# Design review: a helical minibinder against PerC

The target was the protein PerC from Escherichia coli O111:H-, or possibly one domain of it.

Target sequence: MEIRDKKAKYLEEKGFYRRAADRWAEIMVLLSSDAERKLAAQKRAFCINKSLRNNLQADNYSDIKQGVYKAYKKMGLVNEKIFRNYKEN

Starting binder: SEAEIEAALREYIRLALEYFALDERFDEALKNGDIDEGSKEMDRLNKAMNRQSKKVKRQWAKIERLEQ

Computed backbone of the complex, before any changes:
């Protein structure tokens, strides 16, 4: 049994493994059988592993997002109480 | 000075927001386009994102130097 997706294939071929993993997660929601969902989850897990080893690009998004938080914190624009409530809710 | 550091932090945020705008455009091209047509736009956006990420990293390095 094989599950195919043109968008996931493009992303994998280009090395966009973080985005490919996200695409496989979307596909899992659309699949009707547990066997198909398991195969899509395996493809997602493979893409996650590849992104951790080879994907400087995925780390840029996360690193930049973290930097914005740090910048706001340094300027005193982060309220810990509000941030905690927002995060939990 | 504190004023220089604050200005550098605000510039960092500005550059980062531009990076996130490019990332959002990439996702739109992926979701809404035929993959054959959308791949050219996504390739252009990826190159622009790489250039923008370098600007963001250089700006953070500037902040670190100012704080020394």
């Amino acid at each position: 049994m094989e599950i195919r997706d043109k968008k996931a294939k493009y992303l994998e071929e280009k090395g966009f493994y973080r985005r490919a993993a996200d695409r496989w997660a979307e596909i899992m929601v659309l699949l009707s059988s547990d066997a198909e969902r398991k195969l899509a989850a395996q493809k997602r897990a493979f893409c996650i592993n590849k992104s951790l080893r080879n994907n400087l690009q995925a780390d840029n998004y996360s690193d930049i997002k973290q930097g914005v938080y740090k910048a706001y914190k340094k300027m005193g624009l982060v309220n810990e109480k509000i941030f905690r409530n927002y995060k939990e809710n | 000075s504190e004023a220089e550091i604050e200005a550098a932090l605000r510039e960092y945020i500005r550059l980062a927001l531009e990076y996130f705008a490019l990332d959002e455009r990439f996702d739109e091209a992926l979701k809404n386009g035929d993959i054959d047509e959308g791949s050219k736009e996504m390739d252009r956006l990826n190159k622009a994102m790489n250039r923008q990420s370098k600007k963001v990293k250089r700006q953070w390095a500037k902040i670190e130097r100012l704080e020394q």

The site had two main parts. One was a basic patch, where target K6, K7, K14, R18 and R19 accompanied Y10, L11 and F16. The other was a helical stretch from target Q57 to M75, with a largely hydrophobic face that included Y61, I64, V68 and A71. The 68-residue binder laid two helices across both.

All structures were computed, and every outcome came from comparing predicted interfaces, not from measurement. Each trial edited the baseline, meaning the best binder up to that point.

## The hydrophobic face and its polar neighbours

Trial 1, Y12→F + K57→F, ranked about level with the starting design. On helix 1, F12 kept the tyrosine's packing against target G67 and V68 and added A71. On helix 2, F57 exchanged a hydrogen bond to target N60 for packing against N60, D63 and I64. The extra packing brought no net benefit, and neither edit was kept.

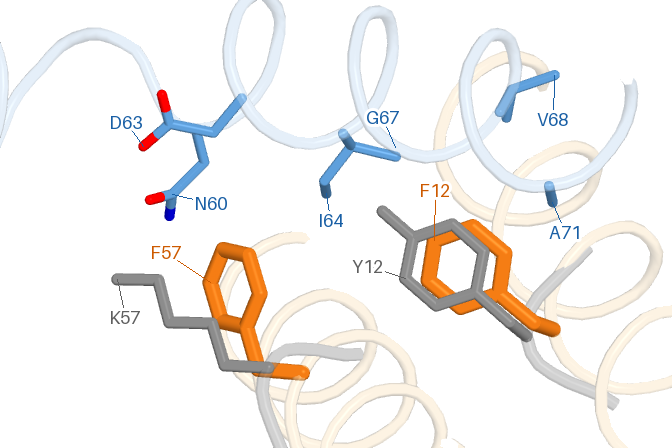
Y12→F + K57→F near target N60, I64, V68 and A71, with old side chains gray, new ones orange and target residues blue. These views use one predicted model apiece and draw its polar contacts as dashes; the discussion ignores those that don't recur across predictions.

In trial 2, Y19→F + D43→E + N46→Q left the ranking essentially unchanged and was set aside. F19 still lay against target Y61 and I64, and Q46 against target F16. E43 lost the aspartate's hydrogen bond to target Y10 and its salt bridge with K14, so those contacts were either dispensable or offset by other changes.

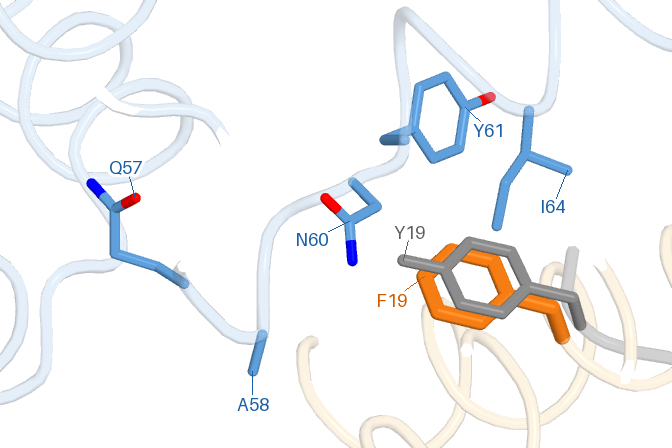
Y19→F beside target N60, Y61 and I64.

Trial 3, G38→A + M49→E, ranked slightly higher and became the baseline. On helix 2, M49 had only grazed target R19, whereas E49 formed a salt bridge with it. Position 38 made no lasting target contact with either residue, although alanine generally favors a helix more than glycine does. Charge pairing, a steadier helix or both could explain the gain.

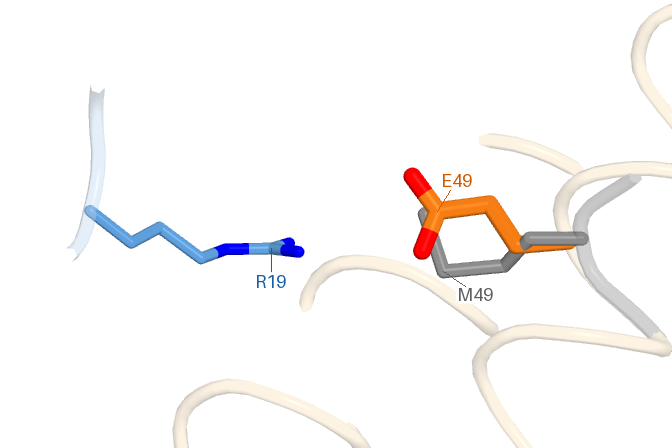
M49→E beside target R19, with the old binder laid onto the new pose.

Trial 4, Y19→M + K31→Y + E49→Q, was predicted to be harmless but no improvement, so the baseline stayed. M19 preserved packing against target Y61 and I64 without the tyrosine's hydrogen bond to the Y61 backbone. Position 31 lost its backbone hydrogen bond to target K7. Q49 swapped the salt bridge with target R19 for a hydrogen bond to Q57, suggesting that a charge at 49 was not essential in this combination.

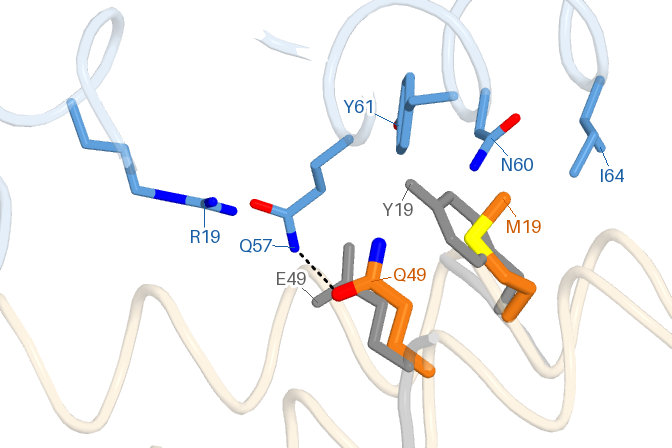
Y19→M and E49→Q with target R19, Q57, Y61 and I64.

## Around target Y10 and V68

With S39→D alone, trial 5 was slightly more likely to bind, by the model, and the edit was carried forward. The serine on helix 2 had simply rested against target Y10. Aspartate kept that contact, hydrogen-bonded to the tyrosine and formed a salt bridge with target K14. A short carboxylate probably suited this spot because it could engage the hydroxyl and the nearby positive charge together.

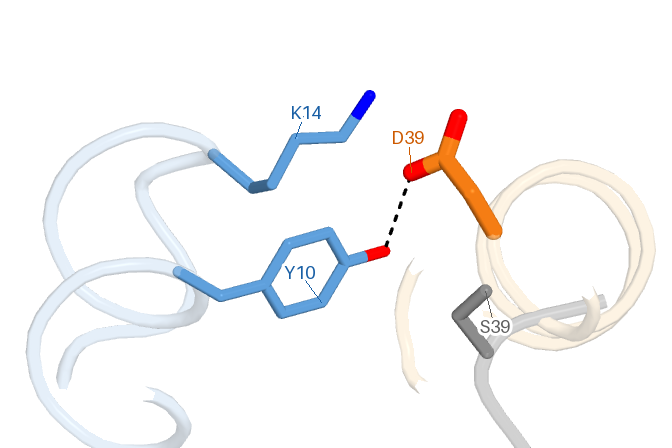
S39→D beside target Y10 and K14.

Trial 6 tested Y12→F by itself, and the design ranked no better or worse. Removing the hydroxyl cost a hydrogen bond to the backbone of target I64, while the ring stayed against G67 and V68 and reached A71. The exchange appeared to be even, and the baseline retained tyrosine.

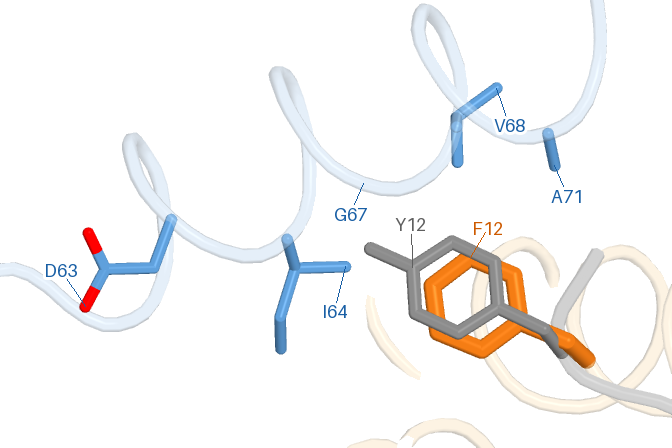
Y12→F with target I64, G67, V68 and A71.

Trial 7, Y12→F + A29→V + I35→V, ranked better, and all three edits entered the baseline. F12 behaved as in trial 6, V29 had no stable target contact, and V35 met target K6, K7 and Y10 as isoleucine had. Nearby, binder L30 and K31 gained backbone hydrogen bonds to target K7, and binder D34, in the loop, paired with target K6. Since Y12→F alone had been neutral, the valines may have helped seat the turn between the helices, but no single edit could be credited.

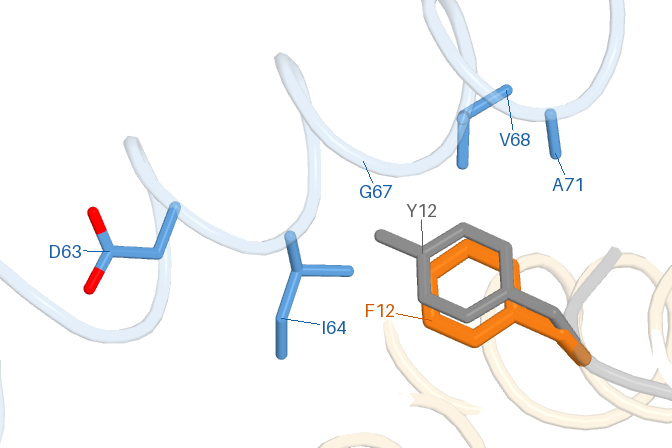
Y12→F against target G67, V68 and A71.

## Helix 1 from target K7 to M75

In trial 8, A16→W + Y19→V + F20→S ranked far lower and was discarded. Binder Y19 and F20 had together covered target Y61, I64 and K65. V19 barely reached I64, and S20 made no steady contact. W16 packed against target I64 and V68 more fully than alanine had, but did not rescue the design. Loss of the aromatic cover was a plausible cause, though the bulky tryptophan may also have interfered.

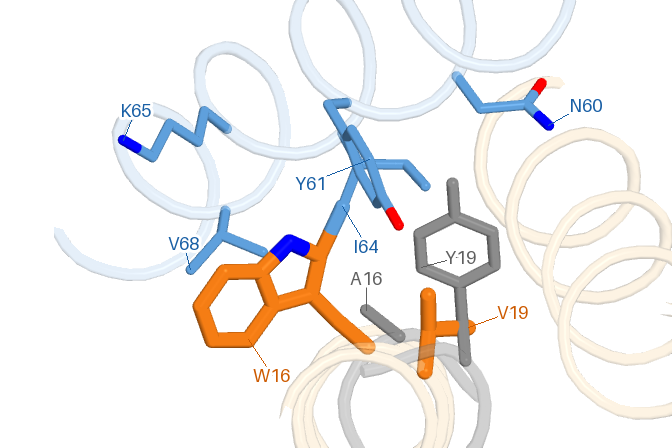
Y19→V and A16→W near target Y61, I64, K65 and V68.

Trial 9, F12→L + L30→D, was predicted to be very harmful and was dropped. L12 only brushed target G67 and A71. L30 had packed against target K7 and L11, but D30 paired with target R18 and R19 instead. The binder shifted, and its D23 lost those arginines as well as target Y61. A new charge at a hydrophobic contact may have drawn the helix out of register.

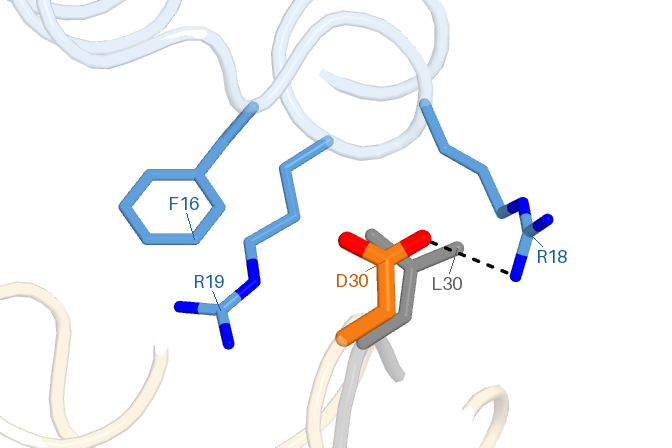
L30→D with target F16, R18 and R19, the old binder overlaid on the new pose.

F12→T + V35→F, in trial 10, ranked much like the baseline and was not adopted. T12 gave up the ring's contacts with target G67, V68 and A71, while F35 lay against target K6, K7 and Y10 like the valine before it. Unless F35 compensated, a ring at 12 was dispensable, which pointed to L30→D as the likelier problem in trial 9.

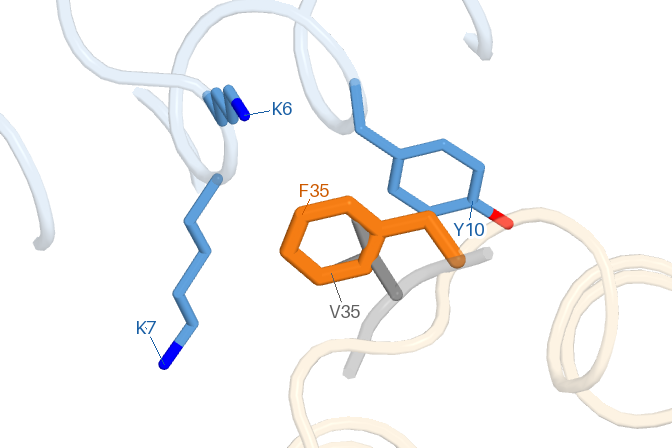
V35→F beside target K6, K7 and Y10.

Trial 11, L9→K + M42→L + K57→H, was probably harmful according to the model, and the baseline stood. K9 kept the leucine's contacts with target A71 and M75 but lost K74. L42 still met target Y10, and H57 packed against target N60 and I64 without the former hydrogen bond to N60. Binder W60 also lost target A71 and K74. Repulsion between the new lysine and target K74 was one possible explanation.

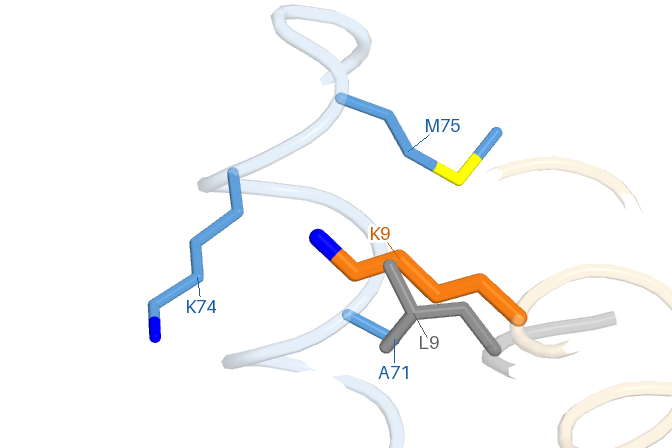
L9→K near target A71, K74 and M75.

## Helix 2 and the charged contacts

Trial 12, Y19→F + D39→A + W60→Y, ranked worse and was rejected. F19 preserved the packing against target Y61 and I64. A39 still touched target Y10 but could neither hydrogen-bond to it nor pair with K14. Y60 only skimmed the target, where tryptophan had packed against K70, A71 and K74. Either loss could have mattered.

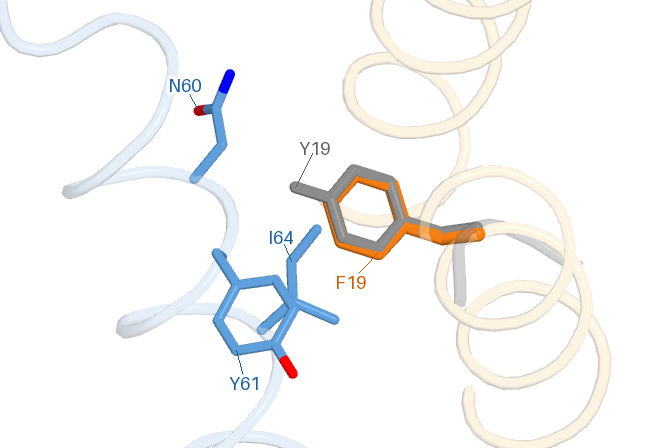
Y19→F with target N60, Y61 and I64.

In trial 13, K57→Y + W60→Y was predicted to be harmless, though it did not displace the baseline. Y57 kept a hydrogen bond to target N60 and added one to D63, while Y60 retained only a light touch on target K70. The smaller ring at 60 seemed tolerable, or was offset by Y57, making D39→A the stronger suspect in trial 12.

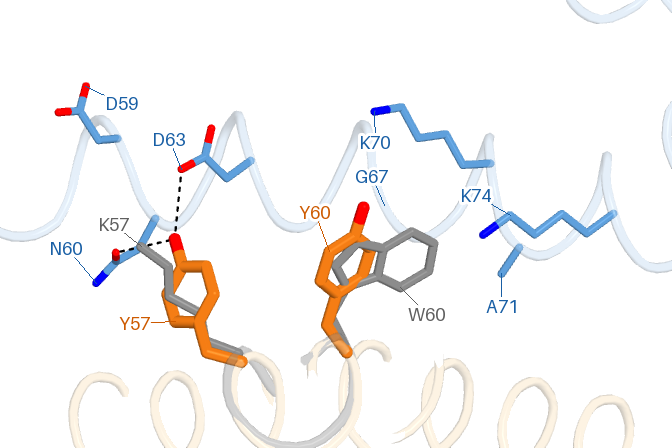
K57→Y + W60→Y near target N60, D63, K70 and K74.

D23→M + V56→I left trial 14 far less likely to bind, by the model, and neither edit was retained. On helix 1, D23 had formed salt bridges with target R18 and R19 while touching Y61. Methionine could offer only packing, against target Q57 and Y61. I56 met target I64 just as valine had. The binder moved, its F26 leaving target F16 and R19 and its D27 losing R19. The missing charge at 23 was the likelier cause, although it was not tested separately.

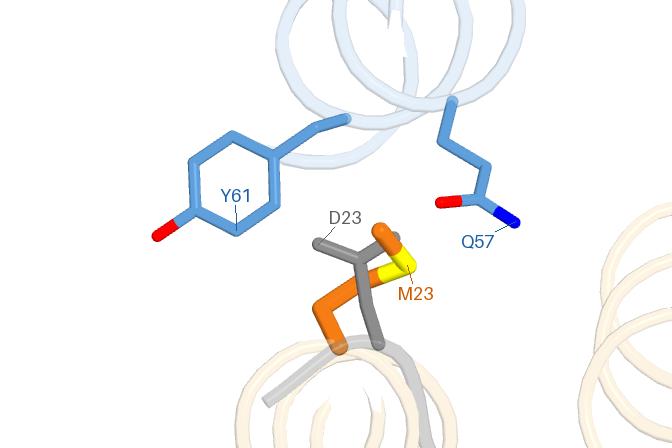
D23→M beside target Q57 and Y61, with the old binder superimposed on the new pose.

Trial 15 made the single edit D39→S and ranked lower, so aspartate stayed. Serine scarcely touched target Y10, and the hydrogen bond to it disappeared along with the salt bridge to target K14. Together with trial 5, this showed a predicted preference for aspartate over serine in two different backgrounds.

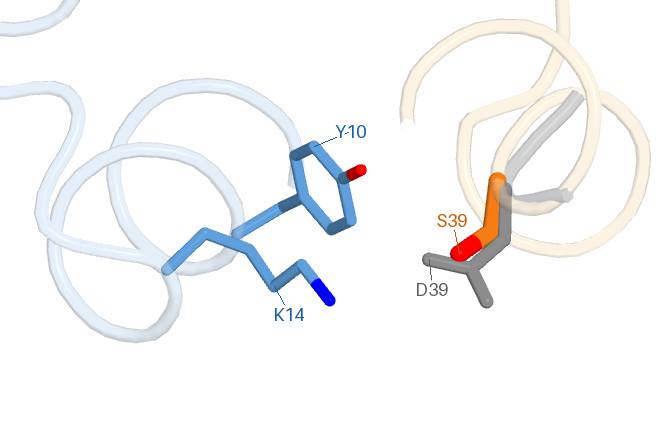
D39→S with target Y10 and K14.

V35→I, in trial 16, made no appreciable difference to the ranking, and valine remained. Either side chain packed against target K6, K7 and Y10. Binder L30 and K31 lost their backbone hydrogen bonds to target K7 at no evident cost. The gain in trial 7 therefore probably involved A29→V or the edits in combination, and the contacts did not explain it.

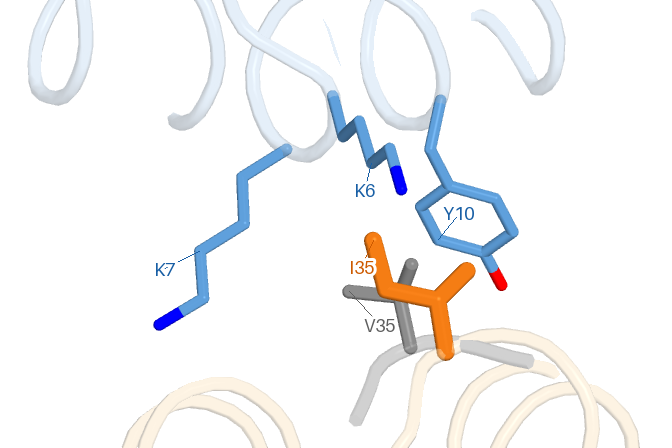
V35→I against target K6, K7 and Y10.

Trial 17, Y19→F + D39→S + E49→M, was predicted to be harmful and was not kept. F19 maintained contact with target Y61 and I64 and added Q57. S39 lost the polar bonds to target Y10 and K14, and M49 packed against target Q57 where glutamate had paired with R18 and R19. Since D39→S had ranked lower by itself, the result said little about the other two edits.

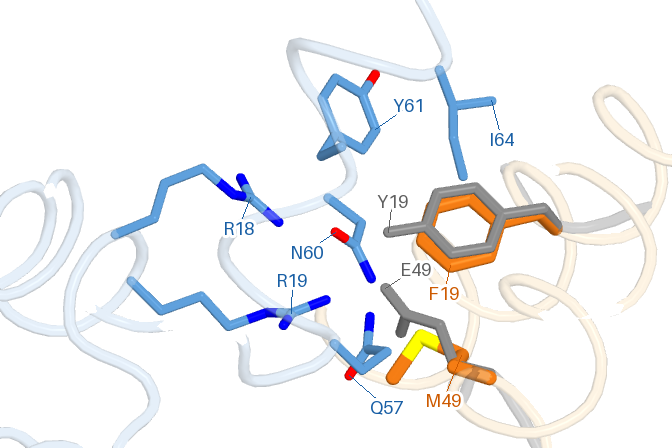
Y19→F and E49→M near target R18, R19, Q57 and Y61.

## The whole interface

The best design was the one from trial 7, carrying Y12→F + A29→V + I35→V + G38→A + S39→D + M49→E. It ranked far better than the start, and its interface was predicted with moderate confidence.

Final binder: SEAEIEAALREFIRLALEYFALDERFDEVLKNGDVDEADKEMDRLNKAENRQSKKVKRQWAKIERLEQ

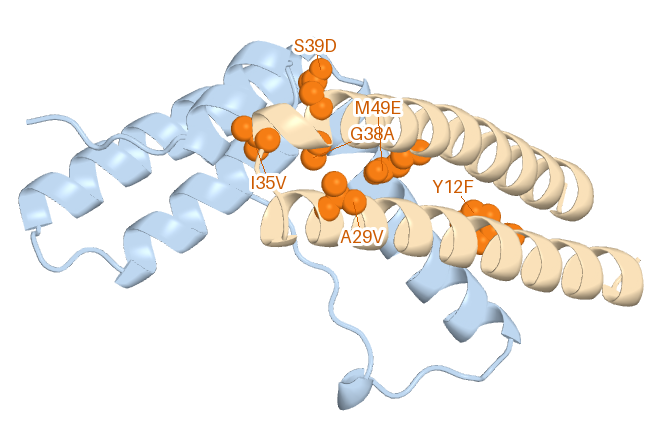
The final complex, with the target pale blue, the binder pale orange and side chains that differ from the start shown as orange spheres.

The predictions favored carboxylates at particular positions facing the basic patch. The clearest case was binder D39, against target Y10 and K14. Binder D23 appeared to anchor the pose at target R18 and R19, while the evidence for E49 at the same arginines was weaker. Acid was not welcome everywhere, since position 30 seemed to need a hydrophobic side chain against target K7 and L11.

On the hydrophobic face, the predictions favored large side chains at binder 19 and 20, covering target Y61 and I64. Tyrosine, phenylalanine and methionine were all tolerated at 19, alongside phenylalanine at 20. Leucine at binder 9 looked safer than lysine near target K74. Binder positions 12, 35, 57 and 60 accepted some variation, and V29 was worth retaining despite its lack of steady target contact.

The changes to avoid were removing the acid at 39 or 23, shrinking 19 and 20 together, and placing aspartate at 30. Of these, only the preference at 39 was isolated by single edits; the others were inferred from edits made in combination.